# Varying an antibody against MazF

A lone tyrosine sits near the N-terminus of MazF, a putative bacterial endoribonuclease. It is the only aromatic residue in a site made mostly of loops, which also holds several glutamates and a pair of consecutive prolines.

Target sequence: MAYESMRGALVTVAMQGDFGKPRPALVIQADQFSVHPSVTVLPVTSMLVTAPLLRVTIEPTPENGLQKPSQVMVDKVLTVKREKLGPPIGRIDMAVMVQVERCLAVFLGIAK

Starting antibody Fv: VH: QVQLQESGPGLVKPSETLSLTCTVSGFPVNSSPLHWVRQAPGKGLEWLGVIEKNGKTKYNTPFTSRLTISVDTSKNQFSLKLSSVTAADTAVYYCARKYNFSIRHWGQGTLVTVSS VL: EIVLTQSPDFQSVTPKEKVTITCRASQSVRAYLHWYQQKPDQSPKLLIKHASNLMSGIPSRFSGSGSGTDFTLTINSLEAEDAATYYCQQDKSKPLTFGQGTKLEIK

Folding the sequences together gives this model.
Amino acid sequence: MAYESMRGALVTVAMQGDFGKPRPALVIQADQFSVHPSVTVLPVTSMLVTAPLLRVTIEPTPENGLQKPSQVMVDKVLTVKREKLGPPIGRIDMAVMVQVERCLAVFLGIAK
Amino acid sequence: QVQLQESGPGLVKPSETLSLTCTVSGFPVNSSPLHWVRQAPGKGLEWLGVIEKNGKTKYNTPFTSRLTISVDTSKNQFSLKLSSVTAADTAVYYCARKYNFSIRHWGQGTLVTVSS
Amino acid sequence: EIVLTQSPDFQSVTPKEKVTITCRASQSVRAYLHWYQQKPDQSPKLLIKHASNLMSGIPSRFSGSGSGTDFTLTINSLEAEDAATYYCQQDKSKPLTFGQGTKLEIK
Repeated sequence: MAYESMRGALVTVAMQGDFGKPRPALVIQADQFSVHPSVTVLPVTSMLVTAPLLRVTIEPTPENGLQKPSQVMVDKVLTVKREKLGPPIGRIDMAVMVQVERCLAVFLGIAK
Repeated sequence: QVQLQESGPGLVKPSETLSLTCTVSGFPVNSSPLHWVRQAPGKGLEWLGVIEKNGKTKYNTPFTSRLTISVDTSKNQFSLKLSSVTAADTAVYYCARKYNFSIRHWGQGTLVTVSS
Repeated sequence: EIVLTQSPDFQSVTPKEKVTITCRASQSVRAYLHWYQQKPDQSPKLLIKHASNLMSGIPSRFSGSGSGTDFTLTINSLEAEDAATYYCQQDKSKPLTFGQGTKLEIK
């Protein structure tokens, strides 16, 4: 039953209309909801733009499994069915997750 | 630096209990699923079982009555006991760690020979 | 239990040539299939996780493909240090299982 924490994992997601081309996404759902049939994620893109509160840039590392510089799209929160998730490709580090959390809080109007 | 190291007797008599310890460093022993895998001389890899982060275990079917995997957080170790051994249990025994969604880190392995 | 069958069991290969090793699962493992290299007297070394994700530090001549039941490990231009035994492994379900191994030797 117990397995590795999914919050902070980079997974591939089969998106509607994306035939055969899964896209990376960051799991932001807390692990206490791991049995929930849906998973909340942020898409990840390799199309880099300057948008400091809406994009968090991640450099590729052995741990995160990315092959090129990418950005978490903080403004594109998605909830998908759990079966649409592919296997995880890696995990982002804590410093990046803290940045994502800060940007989410600002974007969602929760706090500073 | 992540390391796993198997230790225990290299020779065990038939019908006795094979007992091995894996000492880990670079991570807390209860922070990852931990596995035992063995390889008989000249043969392939055989999964024995896992202890999960919460302490629950799952054993490969042929070993459910003979195998115990346990953890000692104070020594940062986990262990294997395999009772009632025979010559068929002669193998190199590996401890291994699931990390970042796959079995990533392996000990060097230790040969255990079951012989009179 | 999911049985993994590798092909071939053994292959003698000329350096610089392309090598293809297959792994067939008795039922779908989706993409939960991993590849290991094991040299004599060494522990297994993870090459590729989840069918196609190359591990850091592994040369780019290694690649993996497939999903479901049919998987392939490819070595594009074989080097002498690639002489080893290769195993596929699934963790879609317990018990975890390994293929029987494919031994590569250099001519």

All structures here came from modelling, and the effects on binding were computed from them rather than measured. Numbering runs sequentially along each chain, and antibody residues are marked VH or VL.

At the start, VH F101 in CDR-H3 lay against MazF E4, A9, P88 and G90, while VL A31, Y32 and H50 gathered around MazF P87. Each mutant was compared with the baseline, the best design up to that point.

## VH E52->S + VL R30->K + VL S56->G

VH E52 in CDR-H2 had no stable partner. VL R30 in CDR-L1 hydrogen-bonded to the MazF L85 backbone, and VL S56 in CDR-L2 touched MazF P62. Computed binding went down, and the complex could not be modelled reliably. Lysine may have been a poor substitute for arginine's longer reach, though no mutation was tested alone.

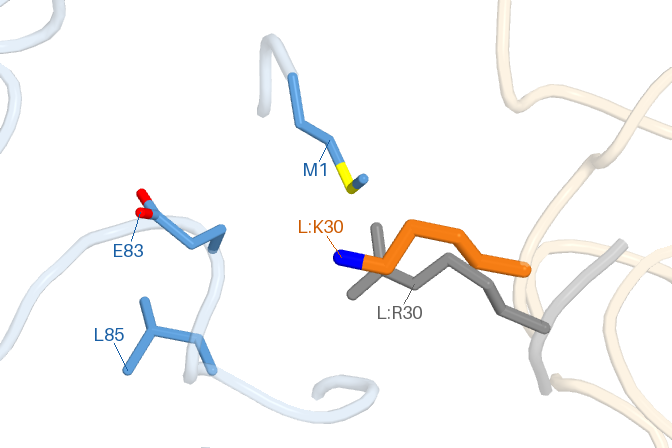
VL R30->K near MazF M1, E83 and L85, with the old side chain gray, the new one orange and target residues blue. Here and below, any dashes link polar atoms that lie close in one sampled model; the text follows the consensus of the predictions, so the two can differ.

## VH K53->E + VL R30->A + VL S56->K

VH K53 in CDR-H2 only grazed MazF S5, while VL R30 and S56 met MazF L85 and P62, respectively. This mutant ranked far worse, with no dependable binding mode. Alanine cannot make arginine's hydrogen bond, but the other charge changes may also have hurt.

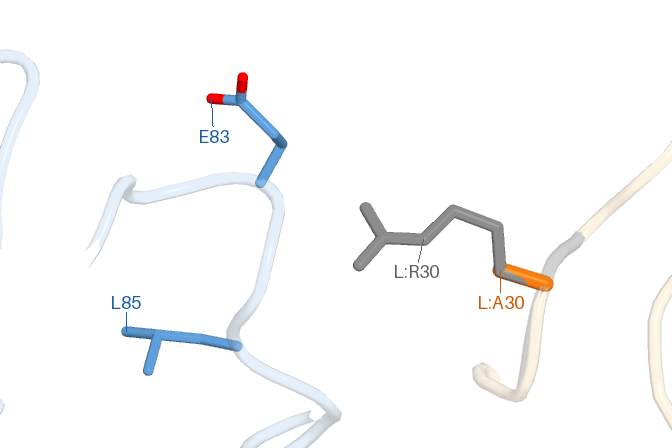
VL R30->A, overlaid on the baseline pose, near MazF E83 and L85.

## VH N100->Y + VL S56->F

VH N100 in CDR-H3 hydrogen-bonded to the backbones of MazF E63 and R91 and touched G90. VL S56 rested on MazF P62. Predicted affinity was far lower, and the placement became uncertain. Aromatic rings may have crowded spaces that suited small polar residues.

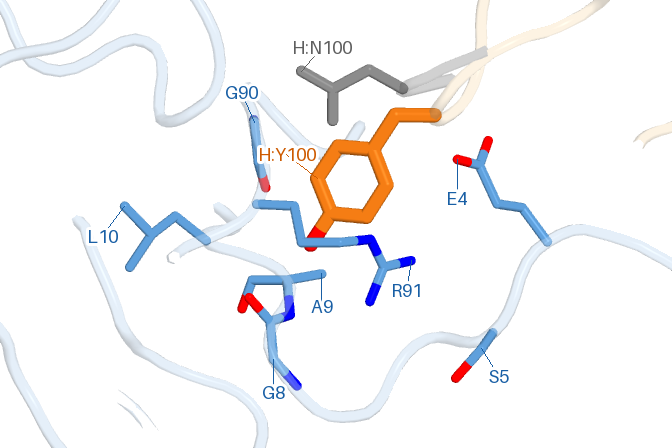
VH N100->Y, overlaid on the baseline pose, near MazF E4, G90 and R91.

## VH Y99->N + VH F101->L

VH Y99 leaned on MazF E63, and VH F101 combined its broad packing with a backbone hydrogen bond to MazF E4. Computed binding fell sharply. No trustworthy pose emerged, perhaps because CDR-H3 had lost too much aromatic surface.

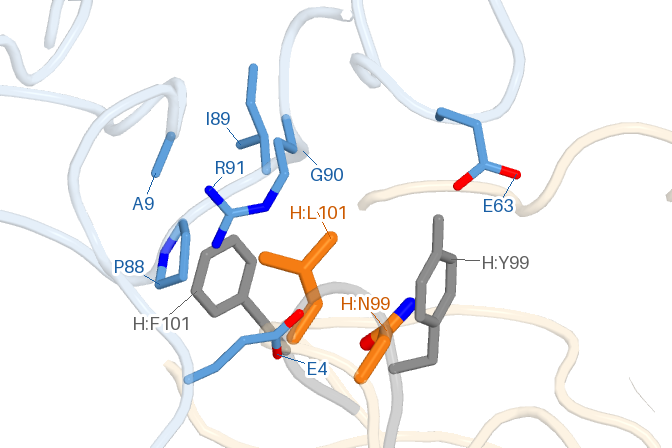
VH Y99->N + VH F101->L, overlaid on the baseline pose, near MazF E4, A9, E63 and P88.

## VH N100->S + VH F101->W + VL N53->H

VH N100 and F101 both touched MazF G90, among other partners, and VL N53 in CDR-L2 brushed MazF P88 and I89. The mutant ranked far worse, so the start remained the baseline. Its geometry was unresolved, but serine may have been too short for asparagine's hydrogen bonds, or tryptophan too bulky.

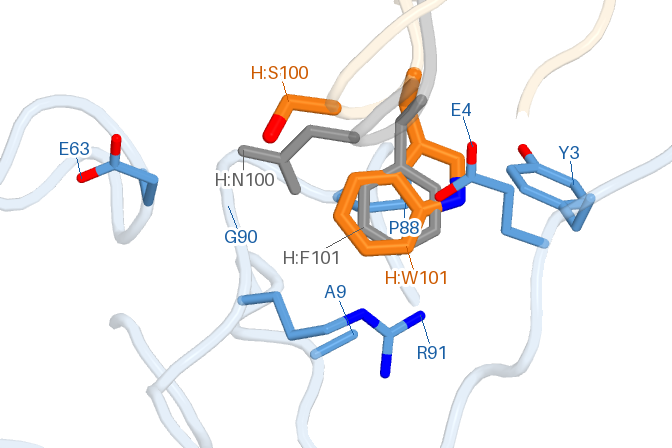
VH N100->S + VH F101->W near MazF E4, A9, E63 and G90.

## VL K92->Y + VL P95->L

Neither CDR-L3 residue had a lasting contact with MazF. Predicted affinity was higher, and this mutant became the baseline. VL Y92 now lay against MazF M1, although VH Y99 loosened from MazF E63. An aromatic ring suits methionine's flexible, nonpolar side chain, which may explain the gain. VL L95 found no partner, but removing proline could have relaxed the loop.

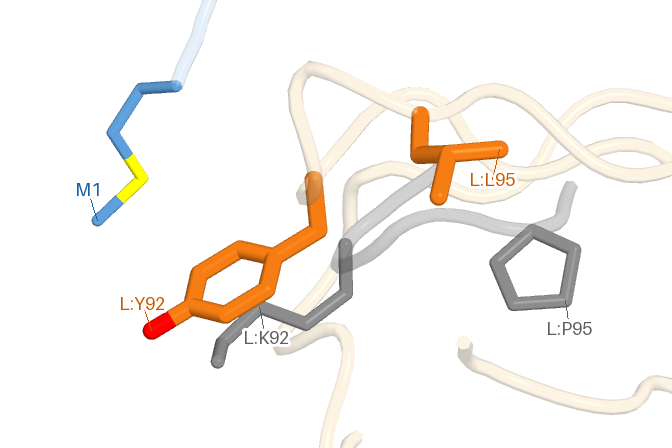
VL K92->Y + VL P95->L with MazF M1.

## VH Y99->F + VL Y32->W

VH Y99 now only skimmed MazF E63, while VL Y32 in CDR-L1 packed against MazF M1 and P87. Computed binding went down. Both positions stayed aromatic, and without a reliable pose the cause remained unclear.

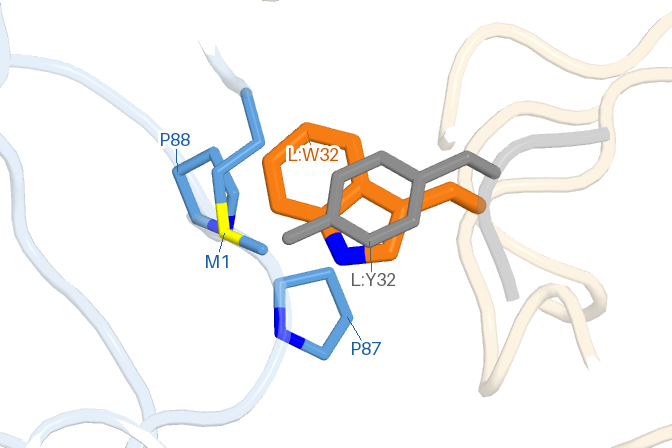
VL Y32->W near MazF M1, P87 and P88.

## VH K98->F

VH K98 in CDR-H3 made only glancing contact with MazF E4. The mutant ranked better and was carried forward. Phenylalanine packed against MazF Y3 and E4, VH P33 and H35 also closed on that tyrosine, and VH Y99 regained MazF E63. Replacing a long, charged side chain probably let the heavy chain settle around the target's N-terminal segment.

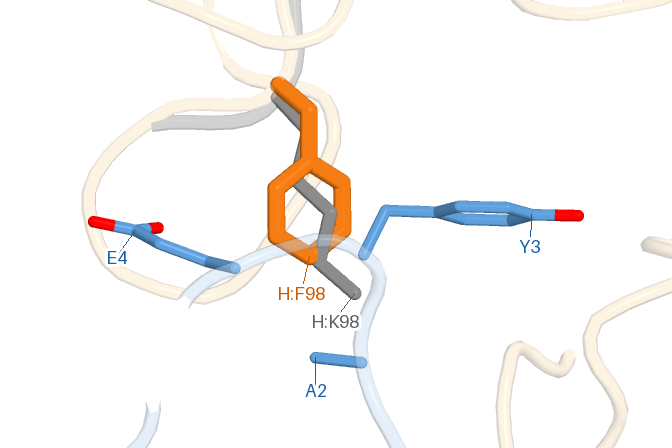
VH K98->F near MazF A2, Y3 and E4.

## VH K58->W + VH N100->R + VL L95->W

VH K58 in CDR-H2 and VL L95 lay at the fringe of MazF Y3. VH N100 hydrogen-bonded to the MazF E63 backbone and, through its own backbone, to MazF E4. Predicted affinity was lower. VH R100 kept the bond to E4 but merely packed on E63, and neither tryptophan gained a firm contact. The added bulk apparently bought little.

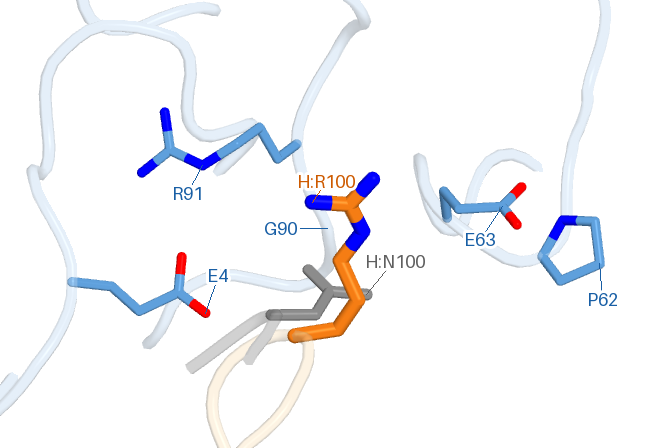
VH N100->R near MazF E4, E63 and R91.

## VH E52->A + VL R30->S + VL Y92->K

By now VH E52 packed against MazF Y3. VL R30 still bonded to the MazF L85 backbone, and VL Y92 lightly touched MazF M1. Computed binding dropped steeply, leaving no convincing pose. Weakening separate parts of the interface together was the likely cause.

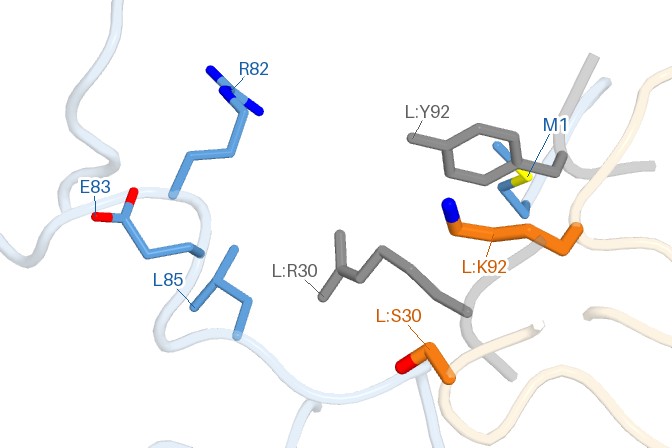
VL R30->S + VL Y92->K near MazF M1, E83 and L85.

## VH V50->F

VH V50 in CDR-H2 sat against MazF Y3. The ranking was essentially unchanged, and valine stayed. Phenylalanine also reached that tyrosine, but VL K94 and L96 lost their hold on it, including a backbone hydrogen bond from VL K94. The larger ring seemed to trade one set of contacts for another.

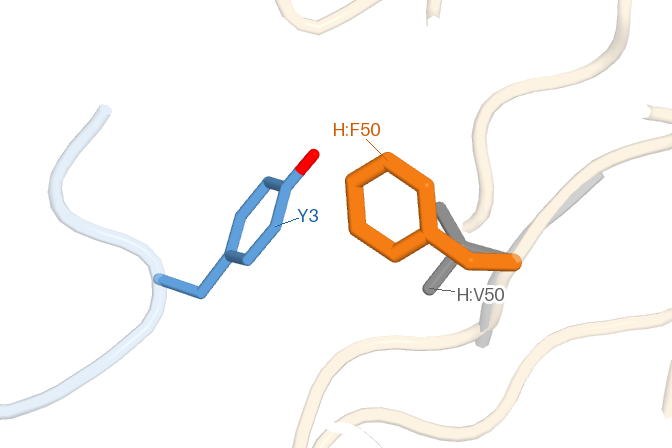
VH V50->F beside MazF Y3, with the baseline overlaid on the mutant's pose.

## VH N100->L

VH N100 linked MazF E4 and E63 through hydrogen bonds. Predicted affinity held about level, so the baseline kept asparagine. Leucine preserved the backbone bond to E4 and packed against E63, suggesting that moderate nonpolar bulk could stand in for the side-chain bond. VH Y99 lost its own packing on E63.

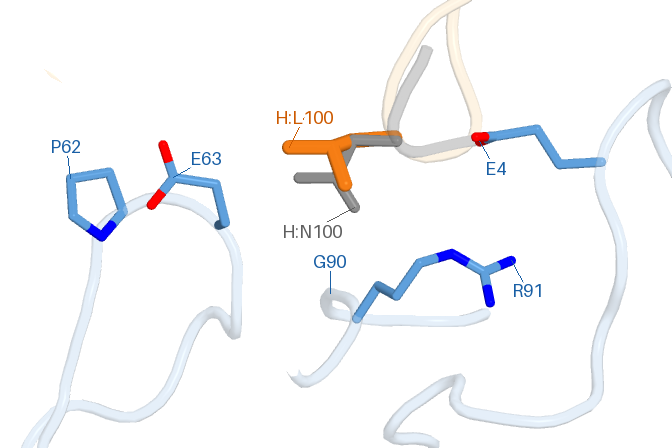
VH N100->L near MazF E4, E63 and R91.

## VH F98->M + VL Y32->W

VH F98 contacted MazF Y3 and E4, and VL Y32 contacted MazF M1 and P87. Computed binding went up, and both mutations entered the baseline. VL W32 extended the packing to MazF P88, while VH M98 kept only E4. VH K58 gained MazF Y3 as VH H35 eased away, and VH F101 exchanged MazF G90 for M6. Since the same tryptophan had appeared in a worse-ranked mutant, the gain may have come from heavy-chain repacking.

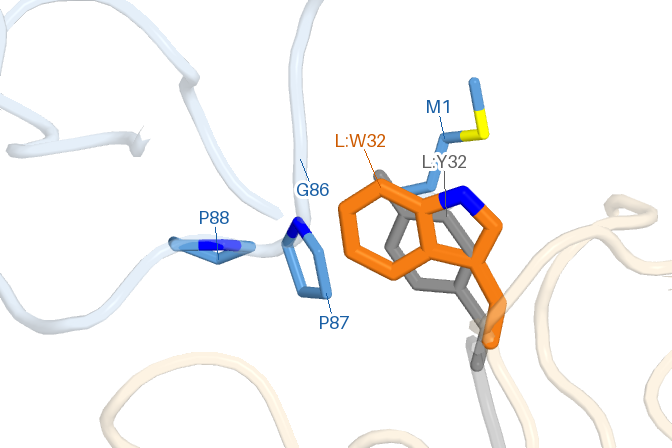
VL Y32->W near MazF M1, P87 and P88.

## VH S102->T

VH S102 in CDR-H3 scarcely reached MazF E4. Predicted affinity was far lower, and the antibody could not be placed with confidence. The contacts did not explain so large a loss, though threonine's branched side chain may have distorted the loop.

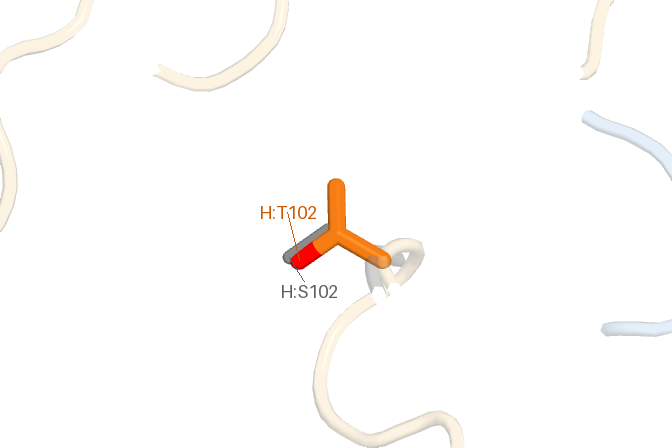
VH S102->T, overlaid on the baseline pose, with no MazF residue close enough to draw.

## VH H35->V

VH H35 in CDR-H1 had only marginal contact with MazF Y3. This mutant ranked far worse and gave no clear pose. The position usually lies near the junction of VH and VL, so histidine may have supported the shape of the binding surface.

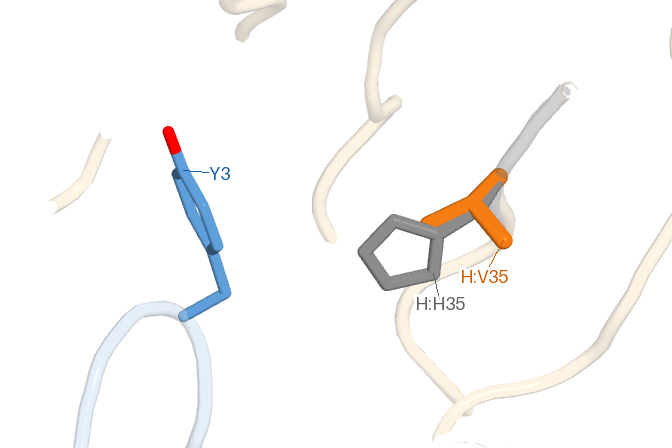
VH H35->V, overlaid on the baseline pose, near MazF Y3.

## VH E52->T + VH M98->A + VL W32->Y

VH E52 touched MazF Y3, VH M98 touched MazF E4, and VL W32 spanned MazF M1, P87 and P88. Predicted affinity rose, making this the baseline. The smaller replacements kept those contacts except P88, although VL D91 lost a backbone hydrogen bond with MazF A2. The contacts offered no clear explanation. Less bulk, or less negative charge near MazF E4, may have helped.

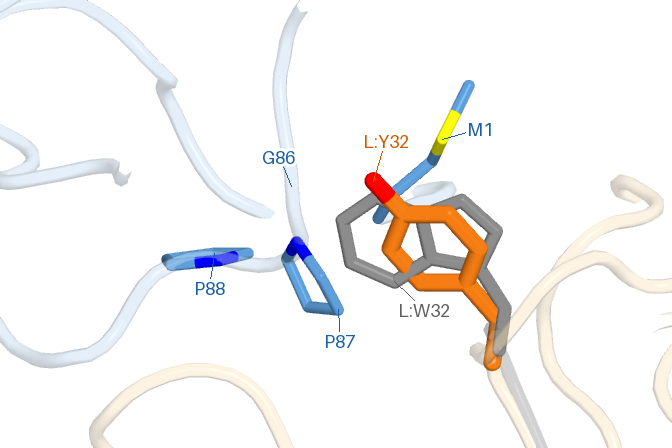
VL W32->Y near MazF M1, P87 and P88.

## VL H50->E

VL H50 in CDR-L2 rested on MazF P87 and P88. Computed binding went down. Glutamate still touched both prolines and VL D91 gained contacts with MazF M1 and A2, but VL R30 lost a hydrogen bond to the MazF E83 backbone. A carboxylate probably suited the nonpolar proline rings less well than histidine's flat face.

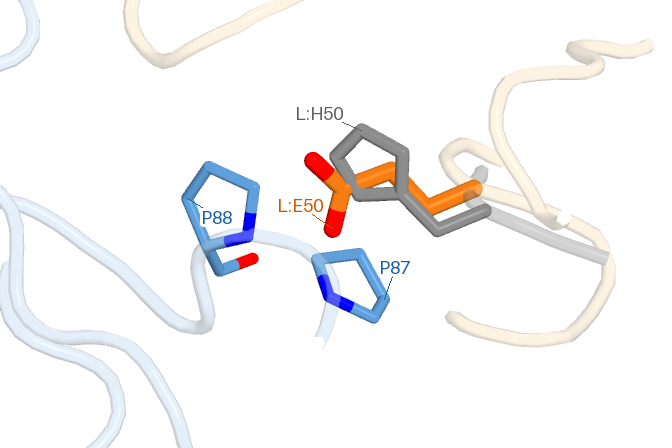
VL H50->E beside MazF P87 and P88.

## VH T52->M + VL Y32->F + VL K94->M

VH T52 and VL K94 in CDR-L3 both packed against MazF Y3, with the lysine's backbone also hydrogen-bonding to it. VL Y32 bridged MazF M1 and P87. The mutant ranked far worse. Packing persisted at all three positions and grew in places, but that hydrogen bond disappeared, along with the one from VH N100 to MazF E4 and the VH K58 contact with MazF Y3. Extra nonpolar contact apparently could not compensate.

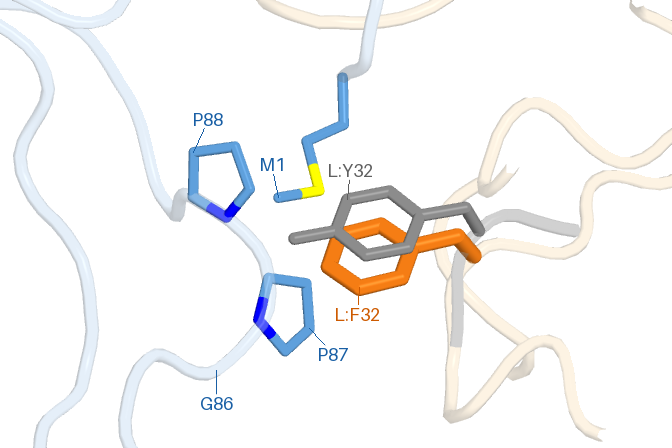
VL Y32->F near MazF M1, P87 and P88.

## The final design

The best design carried VH E52->T + VH K98->A + VL K92->Y + VL P95->L, and its predicted affinity was far higher than that of the start.

Final sequence: VH: QVQLQESGPGLVKPSETLSLTCTVSGFPVNSSPLHWVRQAPGKGLEWLGVITKNGKTKYNTPFTSRLTISVDTSKNQFSLKLSSVTAADTAVYYCARAYNFSIRHWGQGTLVTVSS VL: EIVLTQSPDFQSVTPKEKVTITCRASQSVRAYLHWYQQKPDQSPKLLIKHASNLMSGIPSRFSGSGSGTDFTLTINSLEAEDAATYYCQQDYSKLLTFGQGTKLEIK

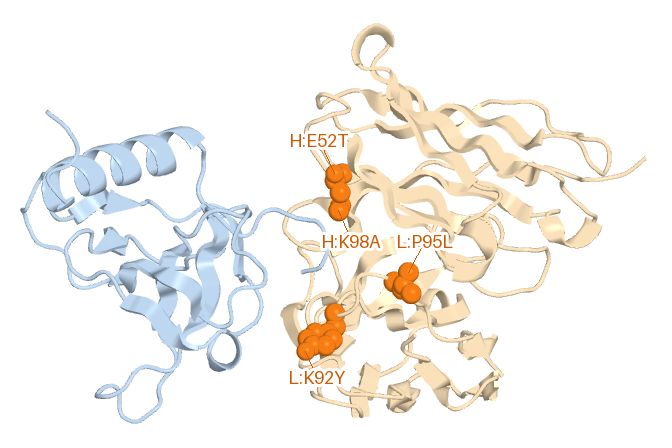
The final complex, with MazF pale blue, the antibody pale orange and side chains that differ from the start as orange spheres.

## What MazF wanted from a binder

The predictions favored enclosing the target's N-terminal segment. In the confidently modelled final complex, VH P33, V50, T52 and K58 joined VL K94 and L96 around MazF Y3. The backbones of VH N100, F101 and S102 hydrogen-bonded to MazF E4, and aromatic VL Y32 and Y92 met MazF M1. Better-ranked designs had an uncharged residue at VH 98, where alanine sufficed, and VH 100 accepted asparagine or leucine.

Around MazF P87 and P88, the models favored rings: VL Y32, VL H50 and VH F101. They also favored keeping VL R30, which reached the backbones of MazF E83 and L85.

The clearest things to avoid were glutamate at VL 50, threonine at VH 102 and valine at VH 35. Combinations that put tyrosine or arginine at VH 100, replaced VH F101, or broke the backbone hydrogen bonds to both MazF Y3 and E4 also had lower predicted affinity.